Side-chain substitutions in a nanobody directed at a PepSY domain-containing protein

The target is a PepSY domain-containing protein from Pseudomonadota: MNKKLVPSLFIFVTLALLSACNEDDKEHKIPVSEVPSNIINIVQNALPGIALKEAEIEMEDNVTVYELEGKLINGNEYEIEITESGTIIKIELDD

The starting nanobody, numbered sequentially like the target, is: EVQLVESGGGLVQAGGSLRLSCVASGIISSLAVMAWYRQPPGNERDWVATIFRSLTFYADSVKGRFTVSRDNAKNTLYLQMNSLEPEDTATYYCWDVTSNIWGQGTLVTVSS

This is the structural model for those sequences.
């Protein structure tokens, strides 16, 4: 009975399981069309003319947050974070 | 529950300056996005400026002449208007974009 084979197999299986557990609950890309219309409207009213190009949905401290990227007509790109309740929490120039 | 009241409008000669104020009846969050819009006589309401914290955004037609600012301690939004032109004649509205609350407006008339 070779003891080397049994410990090595268990170590590899354990490392694989730990790696799988470390990749849950990331930011998720969604189509801009799937962002609720009231959220889109608030952002477009705050920054008229913004062309929203990308959206992500994330969970922060049990609050759903939308992260939107868009370009104003002046050519500058911005990242906007807005909660599901409609509070804008970040507007940042996206270099 | 929050009410916005604009003041500071009036008649001014072209090239002149005015400062508009928008006072809130309640506390406006430091995270509120606030804006100025204007409605020229017989026209639709047009965007003028937006402020979020220290970030300011302006319509091309007013950039360099108008400055938006806020004083959170006074619950007040300001619009400093310099180098006024007759085309700036409009009713000016403040808007709490976050809460979707509009002021009643203040009339600015710029004479040539």
């Amino acid at each position: 009975m070779n003891k080397k084979l049994v410990p090595s197999l268990f170590i590899f299986v354990t490392l694989a399981l730990l790696s799988a557990c470390n990749e849950d609950d990331k930011e998720h890309k969604i189509p801009v069309s799937e962002v609720p219309s009231n959220i889109i409207n608030i952002v477009q009213n705050a920054l008229p003319g913004i062309a929203l190009k990308e959206a992500e949905i994330e969970m922060e401290d049990n609050v759903t947050v939308y992260e939107l990227e868009g370009k104003l007509i002046n050519g500058n790109e911005y990242e906007i974070e807005i909660t599901e309740s409609g509070t804008i929490i970040k507007i940042e120039l996206d270099d | 529950e929050v009410q916005l009241v604009e003041s500071g409008g009036g008649l001014v000669q072209a090239g002149g300056s005015l400062r508009l104020s928008c006072v809130a009846s309640g506390i406006i969050s430091s995270l509120a996005v606030m804006a100025w819009y204007r409605q020229p006589p017989g026209n639709e309401r047009d965007w003028v400026a937006t402020i979020f914290r220290s970030l300011t955004f302006y319509a091309d037609s007013v950039k360099g002449r108008f400055t938006v600012s806020r004083d959170n301690a006074k619950n007040t939004l300001y619009l400093q208007m310099n180098s006024l032109e007759p085309e700036d004649t409009a009713t000016y509205y403040c808007w709490d974009v976050t809460s979707n609350i509009w002021g009643q407006g203040t009339l600015v008339t710029v004479s040539s």

All structures and effects described here come from computation, not from experiment.

The first variant changes nanobody Phe57 to Val and Ser99 to Arg. Phe57, in CDR2, rests against target Leu47, Leu72 and Tyr78, while Ser99, in CDR3, has no persistent partner. The pair is predicted to improve binding and becomes the incumbent, the design on which further substitutions are made. Val57 keeps target Leu47 and Tyr78 but loses Leu72, and Arg99 makes no lasting contact, so the contacts do not explain the gain.

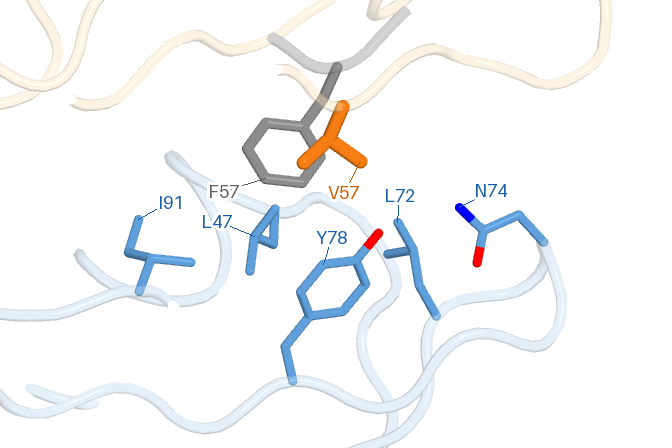
Phe57 to Val, with the old side chain in gray, the new in orange, and target residues including Leu47, Leu72 and Tyr78 in blue. The close-ups each come from a single predicted structure, whose polar contacts are dashed; the description keeps to bonds found in a majority of the models.

Thr50 to Leu and Phe52 to Val both alter CDR2. Thr50 hydrogen bonds to the backbone of target Ala46, and Phe52 lies along the target strand around Lys90. The calculation strongly disfavors the variant and finds no reliable binding mode. Loss of the hydroxyl, the aromatic ring or both may be responsible.

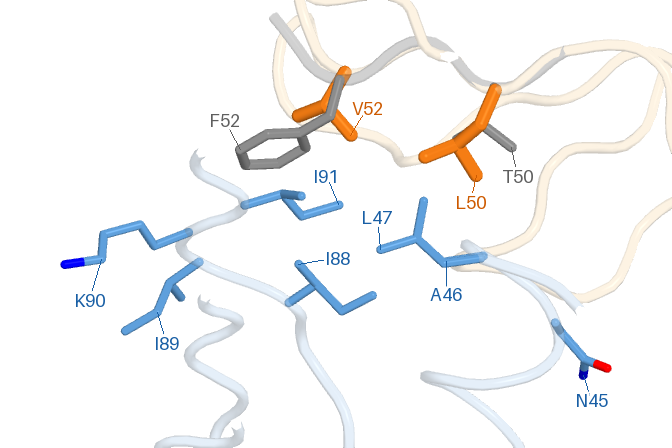
Thr50 to Leu and Phe52 to Val, superposed on the earlier pose, with target Ala46 and Ile88 through Ile91.

Thr98 to Asn replaces a CDR3 residue that has no stable contact with the target. It is predicted to stabilize the complex greatly and is carried forward. Asn98 sits against target Thr87 and Ile88 and hydrogen bonds to the Ile88 backbone. Its amide probably reaches a main-chain group that the shorter threonine cannot.

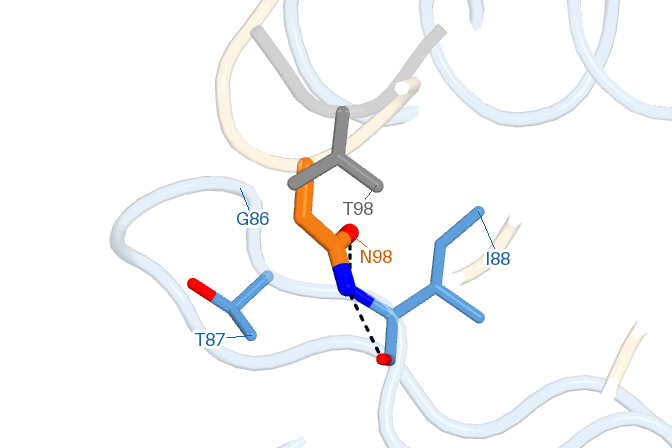
Thr98 to Asn beside target Gly86, Thr87 and Ile88.

In CDR1, Ser29 to Phe and Ala32 to Tyr enlarge two residues that do not engage the target. The variant is predicted to impair binding. Phe29 finds no partner, Tyr32 only grazes target Ile88, and nanobody Leu55 loses target Glu92. The rings seem to add bulk without useful packing.

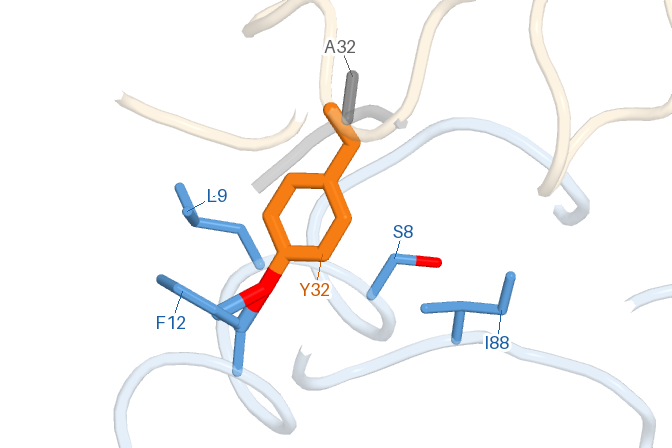
Ala32 to Tyr with target Ser8, Leu9, Phe12 and Ile88, the earlier nanobody superposed on the new pose.

Leu31 to Val is combined with Val57 to His. Leu31, in CDR1, brushes target Ile88, and Val57 touches target Leu47 and Tyr78. A large destabilization is predicted. Val31 makes no steady contact and framework Trp47 loses target Leu72, although His57 reaches Leu72 and hydrogen bonds to Tyr78. A polar ring may be costly to bury among leucines, but its effect cannot be separated from that of Val31.

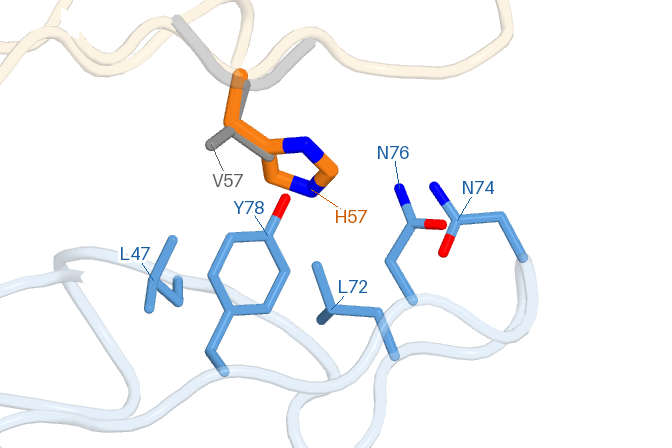
Val57 to His among target Leu47, Leu72 and Tyr78.

Ser54 to Asp places a negative charge at a CDR2 position with no regular target contact. Predicted binding is essentially unchanged, and the incumbent stays. Asp54 is likewise unengaged and presumably faces solvent.

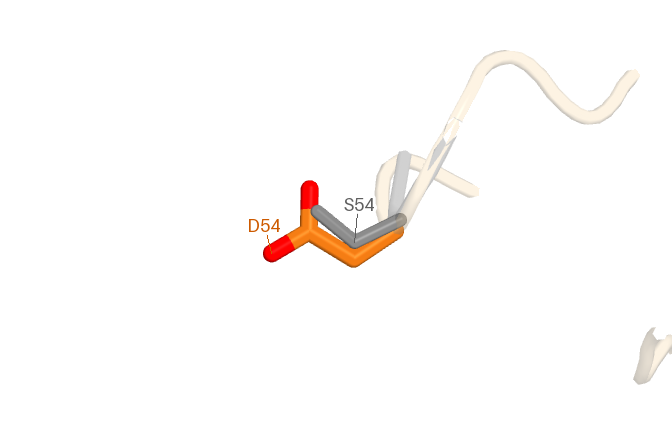
Ser54 to Asp, with no target residue near enough to be drawn.

Thr50 to Met and Trp95 to Ser replace, respectively, the hydrogen-bonding partner of target Ala46 and a CDR3 ring that covers target Asn45. The variant is heavily disfavored by the calculation. Met50 only skims target Ala46, Leu47 and Ile91, and Ser95 holds no contact. Both changes plausibly loosen the grip on the end of the target helix.

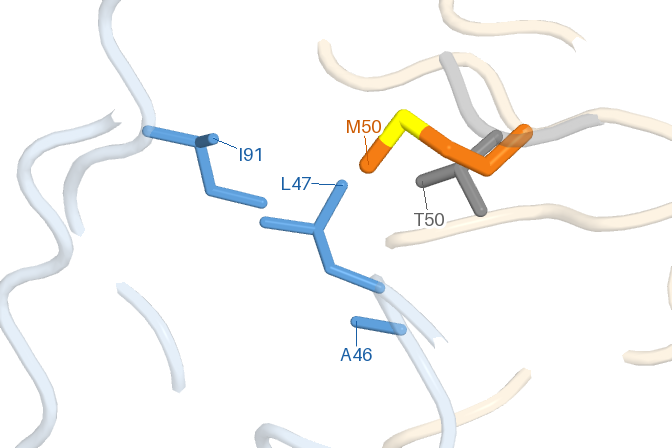
Thr50 to Met near target Ala46, Leu47 and Ile91.

Trp95 to Gln changes only the residue lying on target Asn45. It is predicted to destabilize the complex. Gln95 has no lasting contact and nothing else is lost, which suggests that the broad indole supplies packing that a flexible amide cannot.

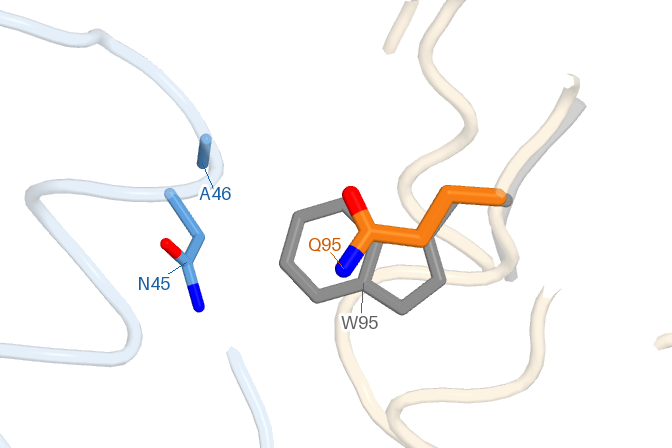
Trp95 to Gln beside target Asn45 and Ala46.

The next variant carries Val57 to Ile and Asn98 to Leu. Val57 meets target Leu47 and Tyr78, while Asn98 bonds to the backbone of target Ile88. Binding is predicted to be severely impaired. Ile57 retains only Tyr78, and Leu98 lies against target Gly86 and Thr87. Leucine's side chain cannot hydrogen bond, which probably accounts for part of the loss.

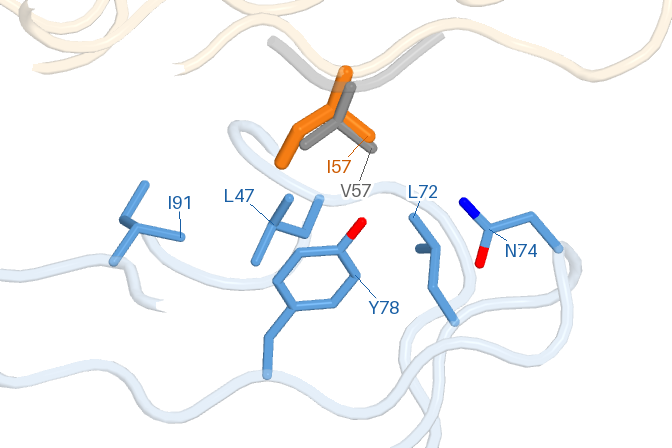
Val57 to Ile with target Leu47, Leu72, Tyr78 and Ile91.

Val57 to Ile is also paired with Val97 to Gln, at a CDR3 position in light contact with target Ile42, Ala46 and Ile88. The calculation disfavors this pair by a wide margin. Gln97 packs against Ile42 and Ile88 and bonds to the backbone of target Gly86, but Ile57 again loses target Leu47. The new bond may not repay the poorer packing around position 57 or the burial of an amide.

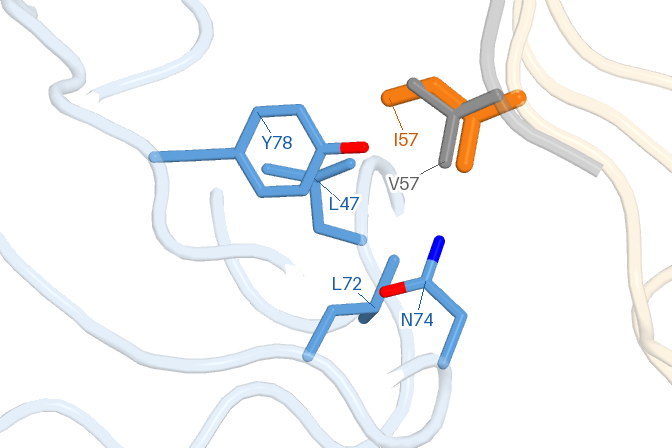
Val57 to Ile with target Leu47, Leu72, Asn74 and Tyr78.

Phe52 to Tyr and Asn98 to Trp enlarge the ring on target Ile89, Lys90 and Ile91 and the residue bonded to target Ile88. The complex is predicted to be greatly destabilized, and no dependable arrangement emerges. Tryptophan is unlikely to reproduce the asparagine's bond, and the effect of tyrosine alone remains unknown.

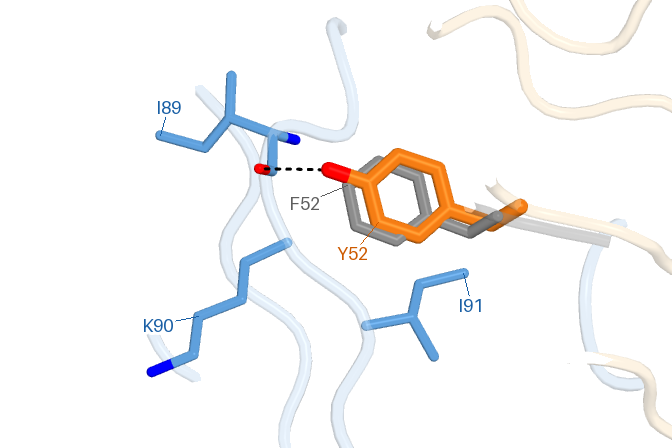
Phe52 to Tyr by target Ile89, Lys90 and Ile91.

Thr50 to Ile and Phe52 to Asp act on the hydrogen bond to target Ala46 and the ring on the target strand. They are predicted to impair binding sharply, and the nanobody cannot be placed with confidence. Isoleucine keeps threonine's branching without its hydroxyl, and aspartate brings charge toward target isoleucines; either could be damaging.

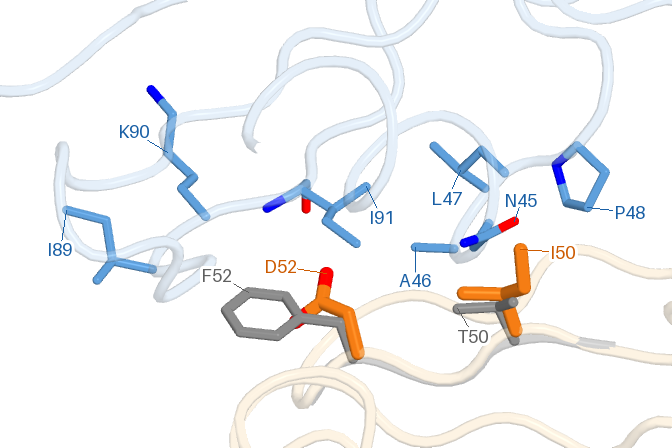
Thr50 to Ile and Phe52 to Asp, superposed on the earlier pose, with target Ala46 and Ile89 through Ile91.

Leu55 to Phe alters a CDR2 residue touching target Tyr78, Ile91 and Glu92. The substitution is strongly disfavored by the calculation. Phe55 keeps Tyr78 and Ile91, but nanobody Val57 loses target Leu47 and Tyr78, and framework Trp47 loses target Leu72. The larger, rigid ring appears to displace its neighbors from the hydrophobic patch.

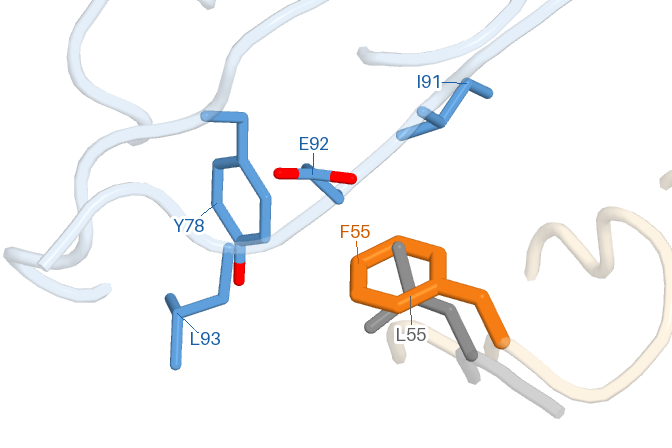
Leu55 to Phe with target Tyr78, Ile91 and Glu92.

Ile28 to Gly removes a CDR1 side chain with no stable contact, while Val57 to Phe restores the starting residue against target Leu47 and Tyr78. The variant is favored by the calculation and becomes the incumbent. Phe57 adds target Leu72 and Ile91, and nanobody Thr50 regains packing on target Ala46, though nanobody Trp47 and Leu55 give up some contacts. Fuller coverage of the patch is a plausible cause. However, Gly28 may contribute, and the reverse change at 57 was favored alongside Arg99, so neither comparison isolates this position.

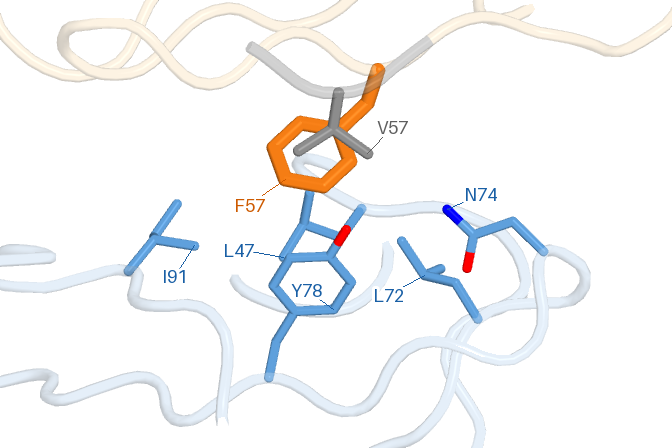
Val57 to Phe among target Leu47, Leu72, Tyr78 and Ile91.

Asn98 to Thr reverts the residue that contacts target Thr87 and Ile88. A large loss of binding is predicted. Thr98 touches only Thr87 and lacks the backbone hydrogen bond, supporting the inference that the reach of the amide matters.

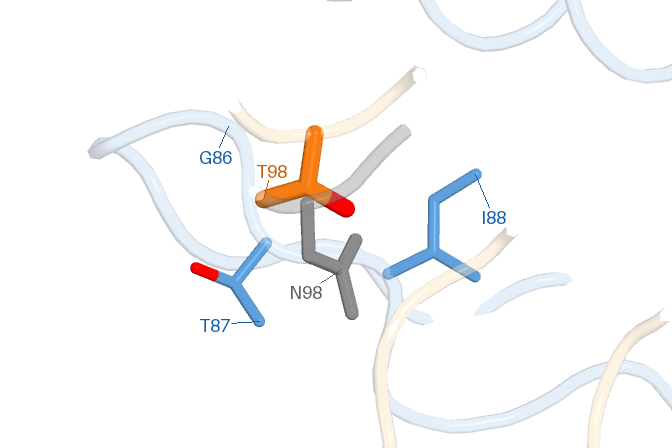
Asn98 to Thr beside target Gly86, Thr87 and Ile88.

Phe52 to Glu and Arg53 to Asp make CDR2 more acidic. In the incumbent, Phe52 rests on target Lys90 and Ile91, and Arg53 just reaches target Ile89. The pair is predicted to destabilize the complex severely, leaving no well-defined pose. Lost aromatic packing and repulsion from an acidic target are both possible reasons.

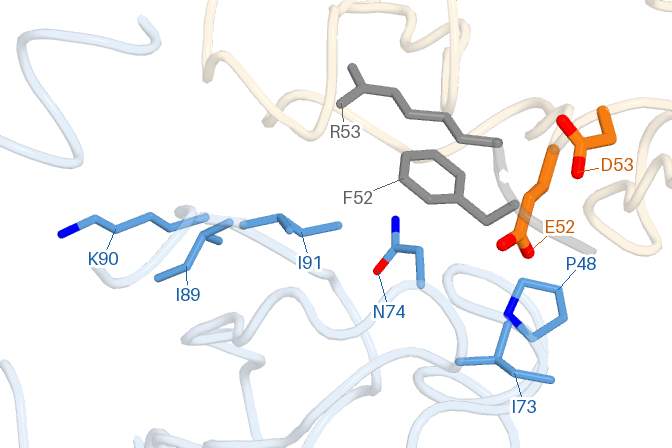
Phe52 to Glu and Arg53 to Asp with target residues including Ile89, Lys90 and Ile91.

Phe52 to Met, on the same target strand, is joined by Asn98 to Thr, at the bond to target Ile88. The calculation strongly disfavors the combination and yields no trustworthy geometry. Because Thr98 alone is already very costly, the result says little about methionine.

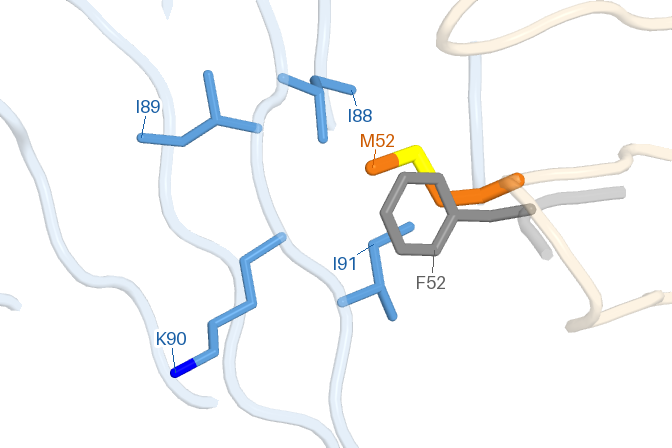
Phe52 to Met along target Ile88 through Ile91.

Leu55 to Thr and Val97 to Ile change residues that contact target Ile91 and Ala46, respectively. They are predicted to impair binding greatly. Ile97 keeps Ala46 and adds target Asn45, whereas Thr55 no longer engages the target. Lost hydrophobic contact at 55 is a likely cause, though crowding at 97 is not excluded.

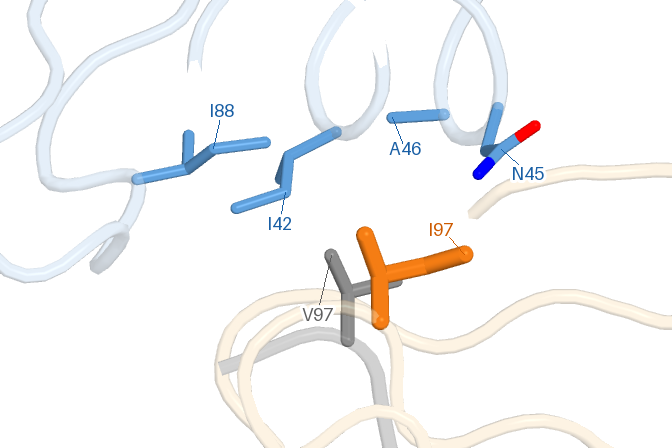
Val97 to Ile with target Ile42, Asn45, Ala46 and Ile88.

Asn98 to Arg puts a long, charged side chain in place of the amide bonded to target Ile88. The complex is predicted to be much less stable. Arg98 lies against target Gly86 and Thr87 and hydrogen bonds to Thr87, which apparently does not compensate for losing the Ile88 backbone.

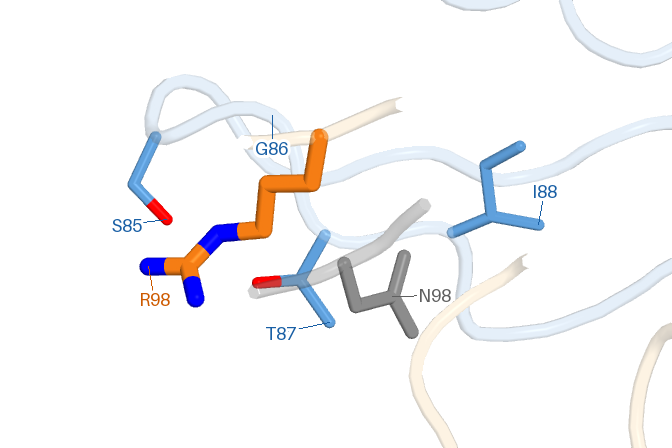
Asn98 to Arg beside target Ser85 through Ile88.

The best design overall carries Ile28 to Gly, Thr98 to Asn and Ser99 to Arg, and is predicted to bind far better than the start, with a confidently modelled interface: EVQLVESGGGLVQAGGSLRLSCVASGIGSSLAVMAWYRQPPGNERDWVATIFRSLTFYADSVKGRFTVSRDNAKNTLYLQMNSLEPEDTATYYCWDVNRNIWGQGTLVTVSS

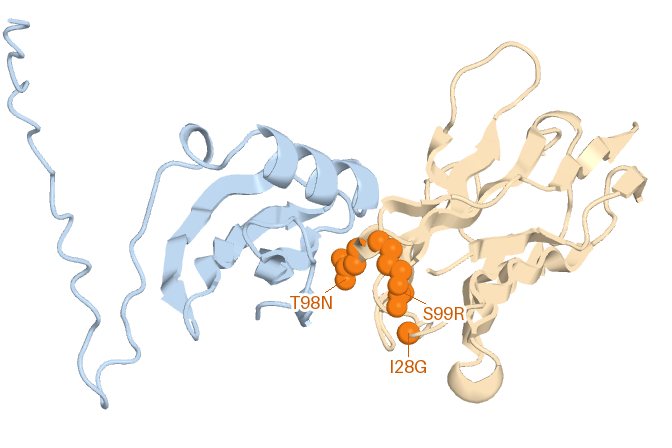
The final complex, with the target in pale blue, the nanobody in pale orange and the side chains that differ from the start as orange spheres.

The predictions favor a binder that combines hydrophobic packing with hydrogen bonds to the target's backbone. The clearest preference is for Asn98, bonded to target Ile88, where neither threonine nor arginine serves. At the target helix, nanobody Thr50 and Tyr37 bond to the backbones of Ala46 and Asn45, respectively, while nanobody Trp95 covers Asn45 and is preferred to glutamine. Target Leu47, Leu72, Tyr78 and Ile91 accommodate nonpolar CDR2 residues: Phe57, although valine also appears in favored designs, and Leu55, which is preferred to phenylalanine. Nanobody Phe52 on target Lys90 and Ile91, Val97 on target Ala46, Val33 on target Ile88 and Trp47 on target Pro48 complete the interface.

The calculations disfavor variants that give up the backbone bonds at 50 or 98, replace Phe52, or put polar side chains at 55, 57 or 97, although most of this evidence comes from paired substitutions. Added aromatic bulk in CDR1 brings no predicted benefit, and a new hydrogen bond does not ensure a predicted gain when existing contacts are lost.